# Designing a nanobody against mannitol-specific enzyme IIA

The target is the mannitol-specific phosphotransferase enzyme IIA component from Bacillota, possibly a single domain of it.

Target sequence: MEVLTADNVMLGLPSEERFEAIKRVGKKLVENGYVEEQYIEGMIKREEDISTYIGNGVAIPHAVSEYVKYIKGSGIVIAQYPQGVDFGAGKAYLVIGIAGKGDEHMNILSKIAIVCSEIDNVKKLVSAKDPEEVINTIEREVL

Starting nanobody, numbered sequentially along the chain: QVQLQESGGGLVQPGGSLRLSCAASGTDVRLNTLGWYRQAPGKERELVASIALLGNTNYAESVEGRFTISRDNVKNTLYLQMNSLKPEDTAMYYCRDFDSGSWGQGTQVTVSS

Structure prediction before any mutation:
């Protein structure tokens, strides 16, 4: 199962409340076969505990480890919000839903750190007009 | 399994400083969100400080400007530098990994003359 495909990318979304954004990326993970529906509850619990906003306009909703049993395959969903979503700790223009098991989870976090620590990469992702631009930006940085 | 072990607590006079450490295993302090909580007798645990993947930090209003959260990726250790300590900072301090929900056993900080 591929970690990121064009079908996992949602562009140009209108702003919404952060828990609605979390449900949106969670439902996309369900639809694309990465997680069972119960995983979304874990994502909400994680955000209620402490925000998954990580800086540089990026949030990474994912579930507490208790819900890892609902992951069918590792992958990410990327939601682009040009006007941002208020996560309390900061405004996220990229909301990246994560399903990751074991080493794959750590690999995903490492790739997000490499890409999103560079503000120019975040700007490219927020301004992207098609899913292939998003995928190419991420994959170029990890090659 | 995630294991978190706090150290560095103790008795200190008002205005003093302490540095708390949280040695971690089974989690990565660079990649995961970690933080410090405290619990005074008869009170609920409260978040003191947190640090996230890209270095974003948050502090409770009561400690902002006095406490600094940091991490050492080589030692896989989370720190809390506590300056200008007040009697109100007296509490058991806990390290937490938010991704696993795991807690350390805590280290006592007592600020008294």
């Amino acid at each position: 199962m591929e970690v990121l495909t064009a079908d996992n990318v949602m562009l140009g979304l209108p702003s919404e409340e952060r828990f609605e954004a979390i449900k949106r990326v969670g439902k996309k993970l369900v639809e694309n076969g990465y997680v069972e529906e119960q995983y979304i509850e874990g994502m909400i619990k994680r955000e209620e505990d402490i925000s998954t906003y990580i800086g540089n306009g990026v949030a990474i909703p994912h579930a507490v480890s208790e819900y890892v049993k609902y992951i069918k395959g590792s992958g990410i969903v990327i939601a682009q919000y040009p006007q941002g979503v208020d996560f309390g700790a900061g405004k996220a223009y990229l909301v990246i839903g994560i399903a990751g098991k074991g080493d794959e989870h750590m690999n995903i976090l490492s790739k997000i750190a490499i890409v999103c620590s560079e503000i120019d990469n975040v700007k490219k992702l927020v301004s992207a007009k098609d899913p292939e631009e998003v995928i190419n930006t991420i994959e170029r940085e990890v090659l | 399994q995630v294991q978190l072990q706090e150290s560095g607590g103790g008795l200190v006079q008002p205005g003093g400083s302490l540095r708390l450490s949280c040695a971690a295993s089974g989690t990565d302090v660079r990649l995961n969100t970690l933080g410090w909580y405290r619990q005074a007798p008869g009170k609920e645990r409260e978040l003191v400080a947190s640090i996230a993947l890209l270095g974003n930090t948050n502090y409770a209003e009561s400690v902002e400007g006095r406490f600094t959260i940091s991490r050492d990726n080589v030692k896989n250790t989370l720190y809390l530098q506590m300056n200008s300590l007040k009697p109100e900072d007296t509490a058991m301090y806990y390290c937490r990994d938010f991704d696993s929900g795991s807690w350390g056993q805590g280290t006592q900080v007592t600020v008294s003359s």

All structures and binding effects described here are computed predictions, not measurements.

## 1. Ala52Pro

What does Ala52Pro do in the nanobody's CDR2?

Prediction: Affinity is much lower, and the starting design stays. Ala52 rests against target Ile54, whereas the mutant cannot be placed reliably on the target. Proline restricts the backbone and may distort this loop.

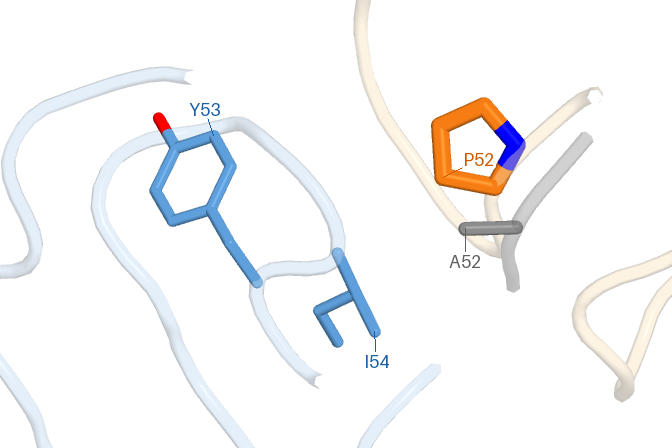
Ala52Pro near target Tyr53 and Ile54, with the old side chain gray, the new one orange and target residues blue. These views use one predicted model apiece and draw its polar contacts as dashes; the text goes by what most predictions agree on, which may be fewer bonds.

## 2. Leu54Tyr

How does Leu54Tyr, also in CDR2, fare?

Prediction: The calculation strongly disfavors it. Leu54 makes a backbone hydrogen bond with target Ile54 and lies among target Gly55, Asn56, Ala113, Cys116 and Ser117. Tyrosine yields no dependable complex, perhaps because its ring fits this site poorly.

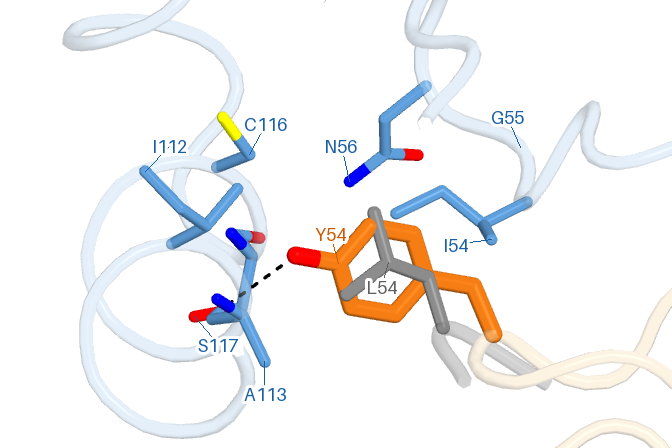
Leu54Tyr with target Ile54, Asn56, Ala113, Cys116 and Ser117.

## 3. Asn56Phe

What follows from Asn56Phe in CDR2?

Prediction: Affinity is higher, making this mutant the best design so far. Phenylalanine keeps asparagine's contacts with target Tyr53, Ile54 and Gly55 and also reaches Ala89. Covering this largely nonpolar patch probably outweighs the loss of binder Leu54's backbone hydrogen bond and its contact with target Gly55.

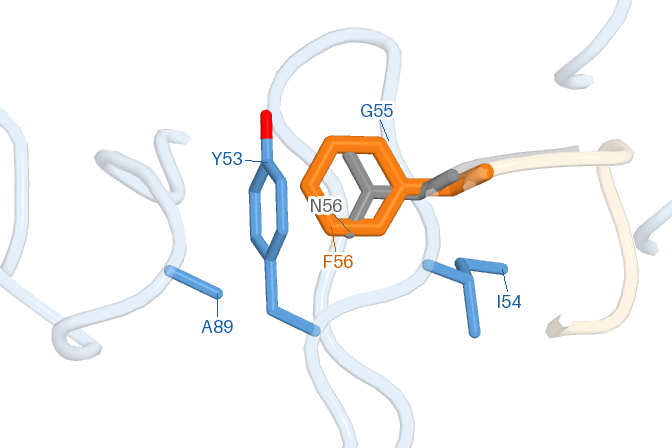
Asn56Phe with target Tyr53, Ile54, Gly55 and Ala89.

## 4. Thr33Ile

How does Thr33Ile in CDR1 affect binding?

Prediction: Affinity is far lower than for the best design so far. In that design Thr33 hydrogen-bonds to target Arg46. Isoleucine lacks the hydroxyl and only grazes Arg46, Ile50 and nearby target residues, so it seems to give up a polar contact for little packing.

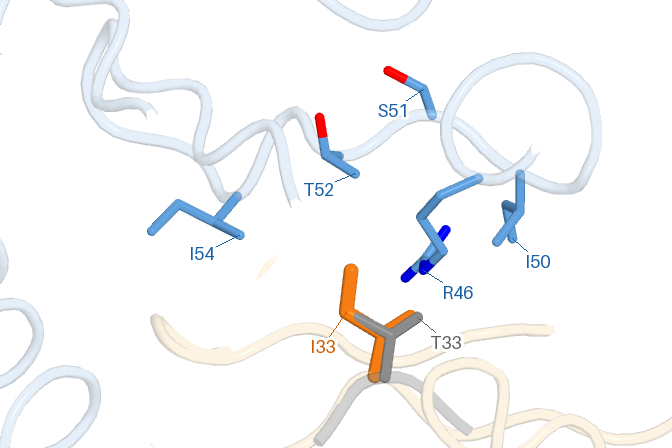
Thr33Ile with target Arg46, Ile50, Ser51, Thr52 and Ile54.

## 5. Ser100Leu

What happens with Ser100Leu in CDR3?

Prediction: Affinity is essentially unchanged, and serine stays. Ser100 brushes target Ser65, while leucine hydrogen-bonds to it through the backbone. The larger side chain finds nothing new to lie against, which may explain the tie.

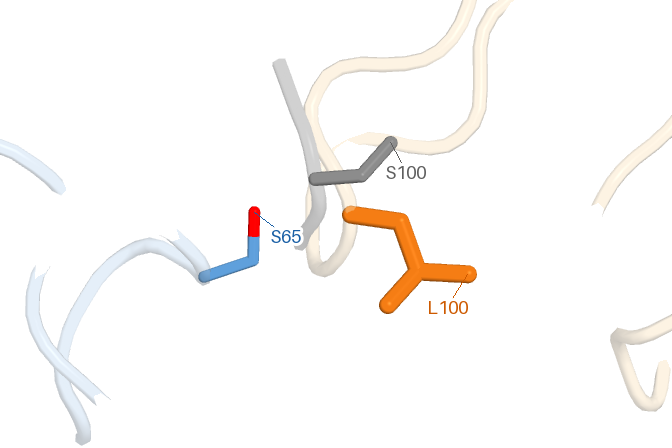
Ser100Leu beside target Ser65.

## 6. Asp28Ile

What is the effect of Asp28Ile in CDR1?

Prediction: The mutant is strongly disfavored by the calculation. Asp28 lies against target Met106, which isoleucine scarcely reaches. Binder Leu53 and Phe56 lose touch with target Ile112 and Ile54, respectively, although binder Thr33 and Asp99 gain contacts. These scattered changes suggest a shift of the whole nanobody.

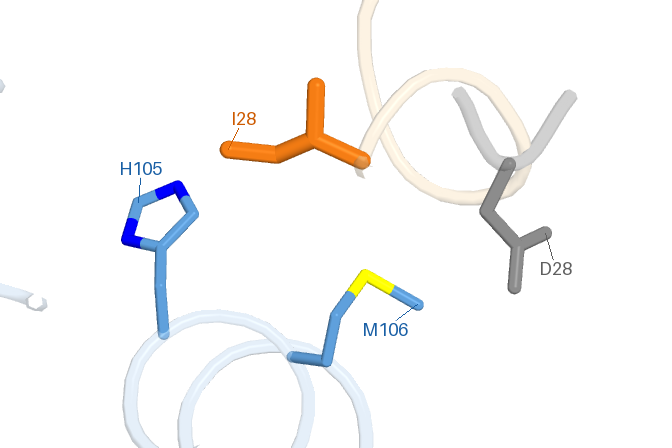
Asp28Ile near target His105 and Met106, with the old binder laid onto the new pose.

## 7. Leu53Arg

How does the calculation treat Leu53Arg in CDR2?

Prediction: Affinity is much lower. Leu53 sits in a hydrophobic pocket of target Ile54, Leu109, Ile112 and Ala113, and with arginine no trustworthy binding mode emerges. Burying a charge there is probably too costly.

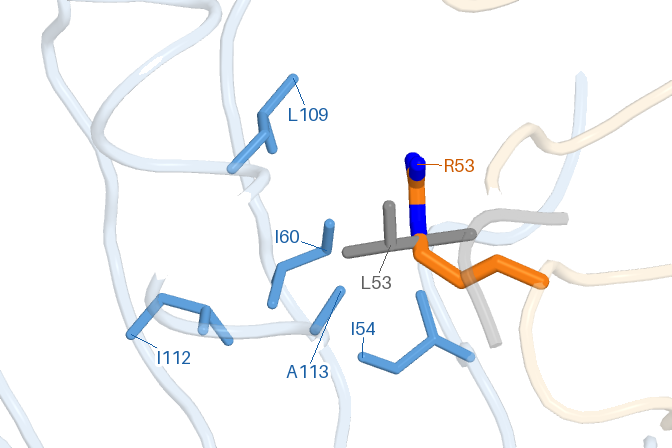
Leu53Arg with target Ile54, Ile60, Leu109, Ile112 and Ala113.

## 8. Leu53Met and Asn58Gln

What do Leu53Met and Asn58Gln do together in CDR2?

Prediction: The calculation favors the pair, and both are carried into the new best design so far. Methionine, flexible and nonpolar, fills the same pocket as leucine. Gln58 skims target Ala89, as asparagine did, and now Ile50 too.

Binder Leu54 recovers its backbone hydrogen bond and its contact with target Gly55 but leaves Ala113. Binder Leu31 reaches target Ser110, while binder Thr33 loses its bond to target Arg46. Neither mutation is tested alone, so the gain belongs to the pair.

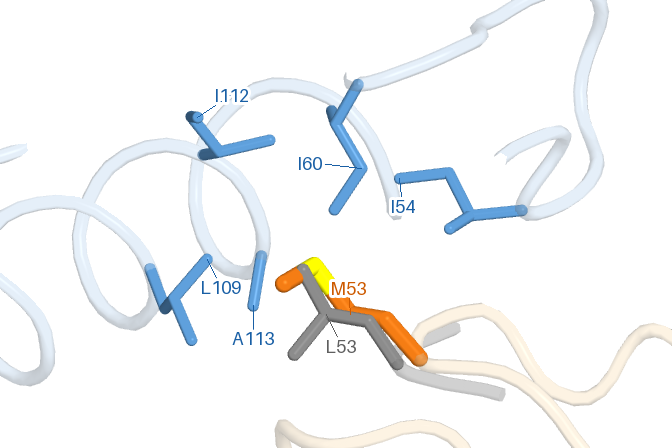
Leu53Met with target Ile54, Ile60, Leu109, Ile112 and Ala113.

## 9. Ala52Glu

What comes of Ala52Glu in CDR2?

Prediction: Affinity is far lower. Glutamate still meets target Ile54, but binder Leu54 loses its backbone hydrogen bond and its contact with target Gly55. The returning bond from binder Thr33 to target Arg46 does not compensate. Taken with the proline mutant, this suggests position 52 needs a small residue that leaves the loop undisturbed.

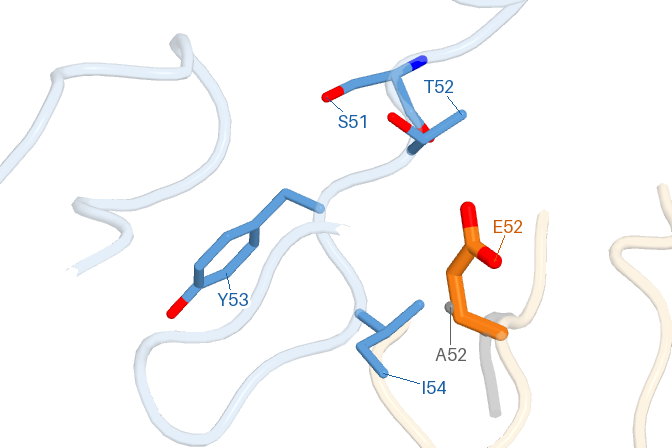
Ala52Glu with target Ser51, Thr52, Tyr53 and Ile54.

## 10. Arg96Leu

How does Arg96Leu in CDR3 turn out?

Prediction: It is heavily disfavored by the calculation. Arg96 forms a salt bridge with target Asp49, whereas the shorter, uncharged leucine makes no lasting contact with the target. Losing that charge pair is the likely cause.

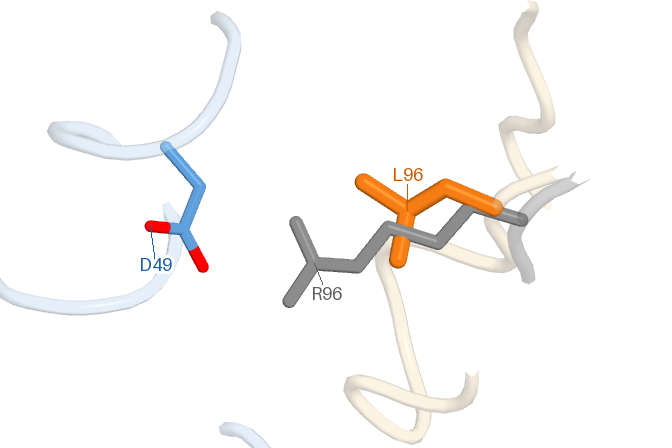
Arg96Leu near target Asp49.

## 11. Leu31Arg

What does Leu31Arg change in CDR1?

Prediction: Affinity is much lower. Leu31 covers target Met106, Leu109 and Ser110. Arginine adds a hydrogen bond to Ser110 but gives up Leu109, and binder Leu54 loses its backbone hydrogen bond. This helical surface appears to value nonpolar packing over an extra polar contact.

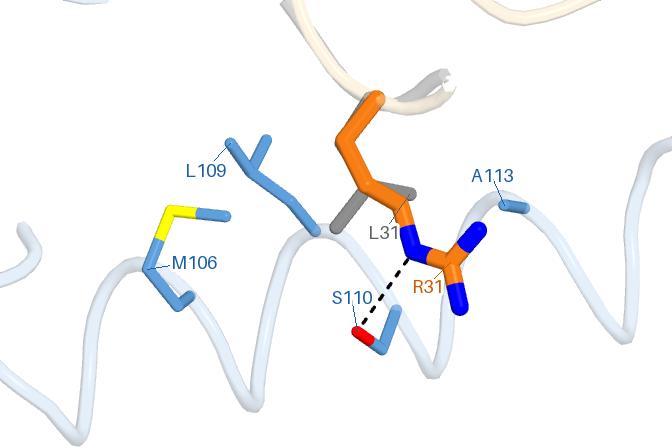
Leu31Arg with target Met106, Leu109, Ser110 and Ala113.

## 12. Asp28Pro and Ser100Gly

What results from combining Asp28Pro in CDR1 with Ser100Gly in CDR3?

Prediction: Affinity is lower, so neither is kept. Pro28 still rests on target Met106, and Gly100 remains at the edge of target Ser65. However, binder Asp99 loses its backbone pairing with Ser65, and binder Leu31 and Leu54 part from target Ser110 and Gly55, respectively. Either mutation could be responsible, since both alter backbone flexibility.

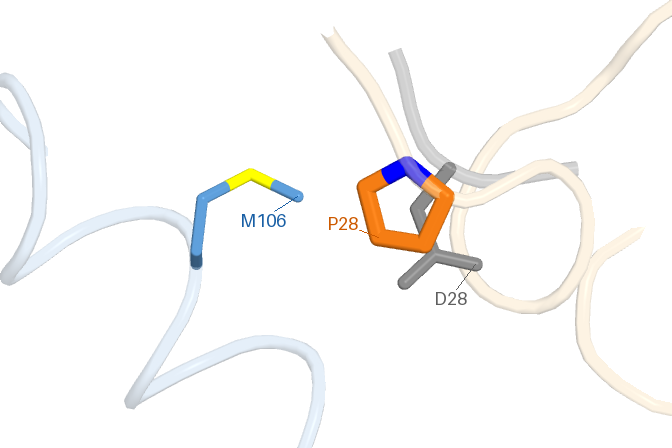
Asp28Pro beside target Met106.

## 13. Arg30Gly and Leu54Tyr

How does Arg30Gly in CDR1 fare alongside Leu54Tyr in CDR2?

Prediction: The calculation strongly disfavors the combination. Glycine gives up Arg30's faint contact with target Ser110 and Ala113. Tyrosine hydrogen-bonds to the target backbone at Ile112, Ala113 and Ser117, but lacks leucine's backbone bond with target Ile54. Tyrosine's earlier result makes it the likelier cause, though Arg30Gly is never tested separately.

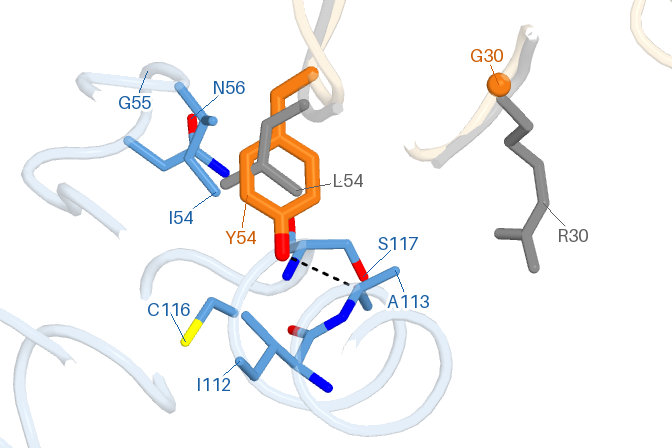
Leu54Tyr and Arg30Gly with target Ile54, Ile112, Ala113, Cys116 and Ser117.

## 14. Asp28Gly

What happens with Asp28Gly in CDR1?

Prediction: Affinity is far lower. Glycine hardly meets target Met106, binder Met53 loses target Ile112, and binder Asp99 no longer rests against target His62. Every mutant that replaces Asp28 loses contacts elsewhere, so aspartate may help position the loop. Its Met106 contact alone does not explain the preference.

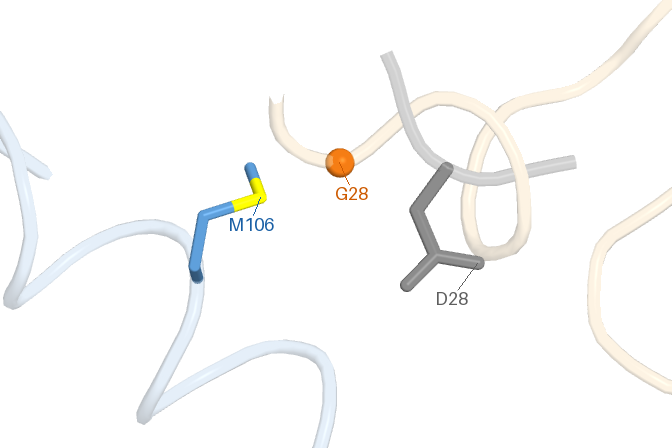
Asp28Gly beside target Met106.

## 15. Phe56Glu

What is the outcome of Phe56Glu in CDR2?

Prediction: The mutation is disfavored by the calculation. Phenylalanine spans target Tyr53, Gly55 and Ala89, while glutamate retains only Tyr53. As with asparagine, a polar side chain seems to cover this patch less well than an aromatic ring.

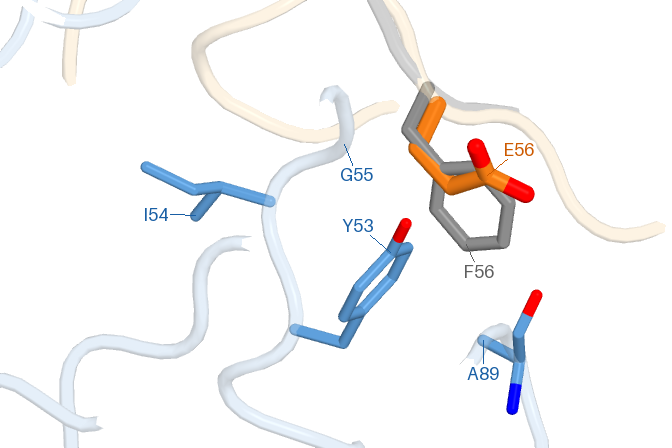
Phe56Glu with target Tyr53, Ile54, Gly55 and Ala89.

## 16. Gly101Glu

How does Gly101Glu in CDR3 affect binding?

Prediction: Affinity is higher, and this becomes the best design so far. Glycine has no persistent target contact, whereas glutamate forms a salt bridge with target Lys45 and leans on Val64. Binder Asp99 also gains a backbone hydrogen bond to target Ser65. These gains apparently outweigh the like charge of nearby target Glu66 and binder Leu54's lost contact with target Gly55.

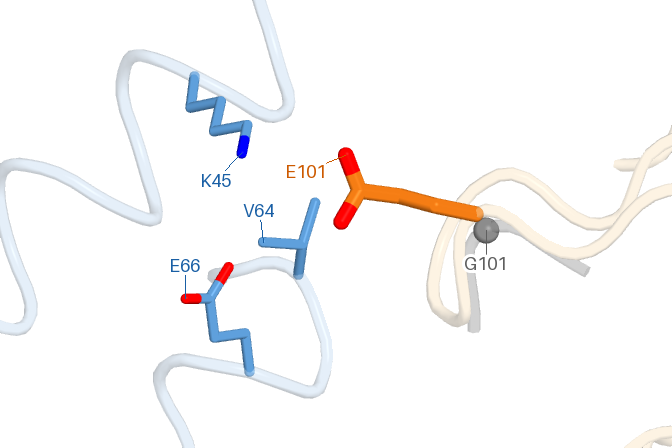
Gly101Glu with target Lys45, Val64 and Glu66.

## 17. Arg96Pro

What does Arg96Pro do in CDR3?

Prediction: Affinity is lower. Like leucine, proline loses the salt bridge to target Asp49 and makes no stable contact in its place. Binder Thr33 picks up target Ile50, while binder Phe56 loses target Ile54. The missing charge pair is again the simplest explanation.

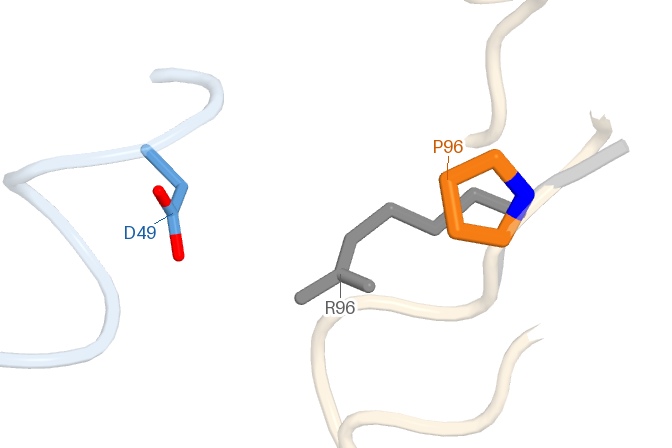
Arg96Pro near target Asp49.

## 18. Leu54Phe

How does Leu54Phe in CDR2 compare?

Prediction: The calculation disfavors it, and leucine stays. Phenylalanine keeps the backbone bond with target Ile54 and adds contacts with Gly55 and Ala113, while binder Glu101 gains a hydrogen bond to target Ser65. Yet binder Phe56 leaves target Ile54 and Gly55, and binder Asp99 loses packing against target His62. The ring may gain its contacts at its neighbors' expense.

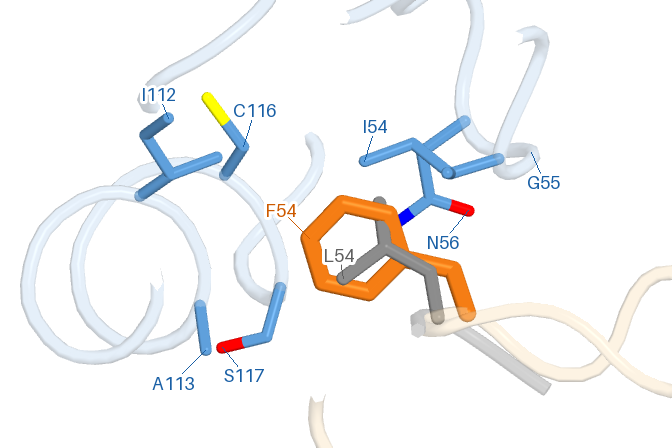
Leu54Phe with target Ile54, Gly55, Asn56, Ala113, Cys116 and Ser117.

## The final design

The best design overall is mutant 16, carrying Leu53Met, Asn56Phe, Asn58Gln and Gly101Glu. Its predicted affinity is much higher than the starting nanobody's, and its interface is modelled with confidence.

Final sequence: QVQLQESGGGLVQPGGSLRLSCAASGTDVRLNTLGWYRQAPGKERELVASIAMLGFTQYAESVEGRFTISRDNVKNTLYLQMNSLKPEDTAMYYCRDFDSESWGQGTQVTVSS

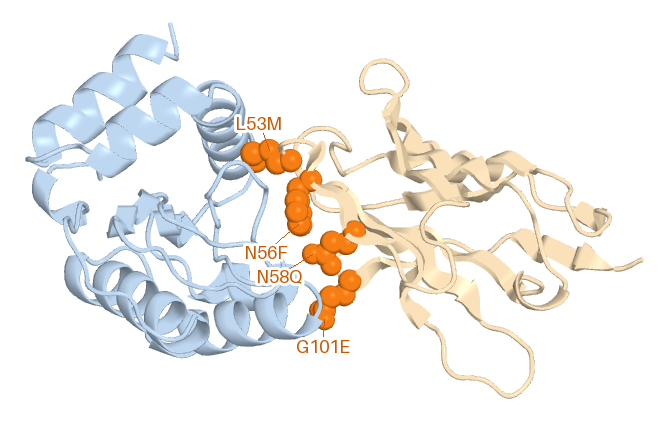
The final complex, with the target pale blue, the binder pale orange and side chains that differ from the start as orange spheres.

## What this target wants from a binder

The predictions favor nonpolar CDR2 side chains around target Ile54. That means a small alanine at binder position 52, methionine or leucine at 53 to reach target Leu109, Ile112 and Ala113, leucine at 54, and phenylalanine at 56 beside target Tyr53 and Ala89. In CDR1, they favor keeping Asp28 and Leu31 against the helix bearing target Met106, and threonine over isoleucine at 33.

In CDR3, the predictions favor complementary charges: binder Arg96 with target Asp49, and binder Glu101 with target Lys45. Binder Asp99, paired with target Arg46, and binder Phe98, against target Ile50, also support the modelled interface, though neither is varied. Binder position 100 accepts serine or leucine.

The calculation disfavors arginine at binder positions 31 and 53, glutamate at 52 and 56, proline at 52 and aromatic rings at 54. It also disfavors each tested replacement of Asp28 or Arg96.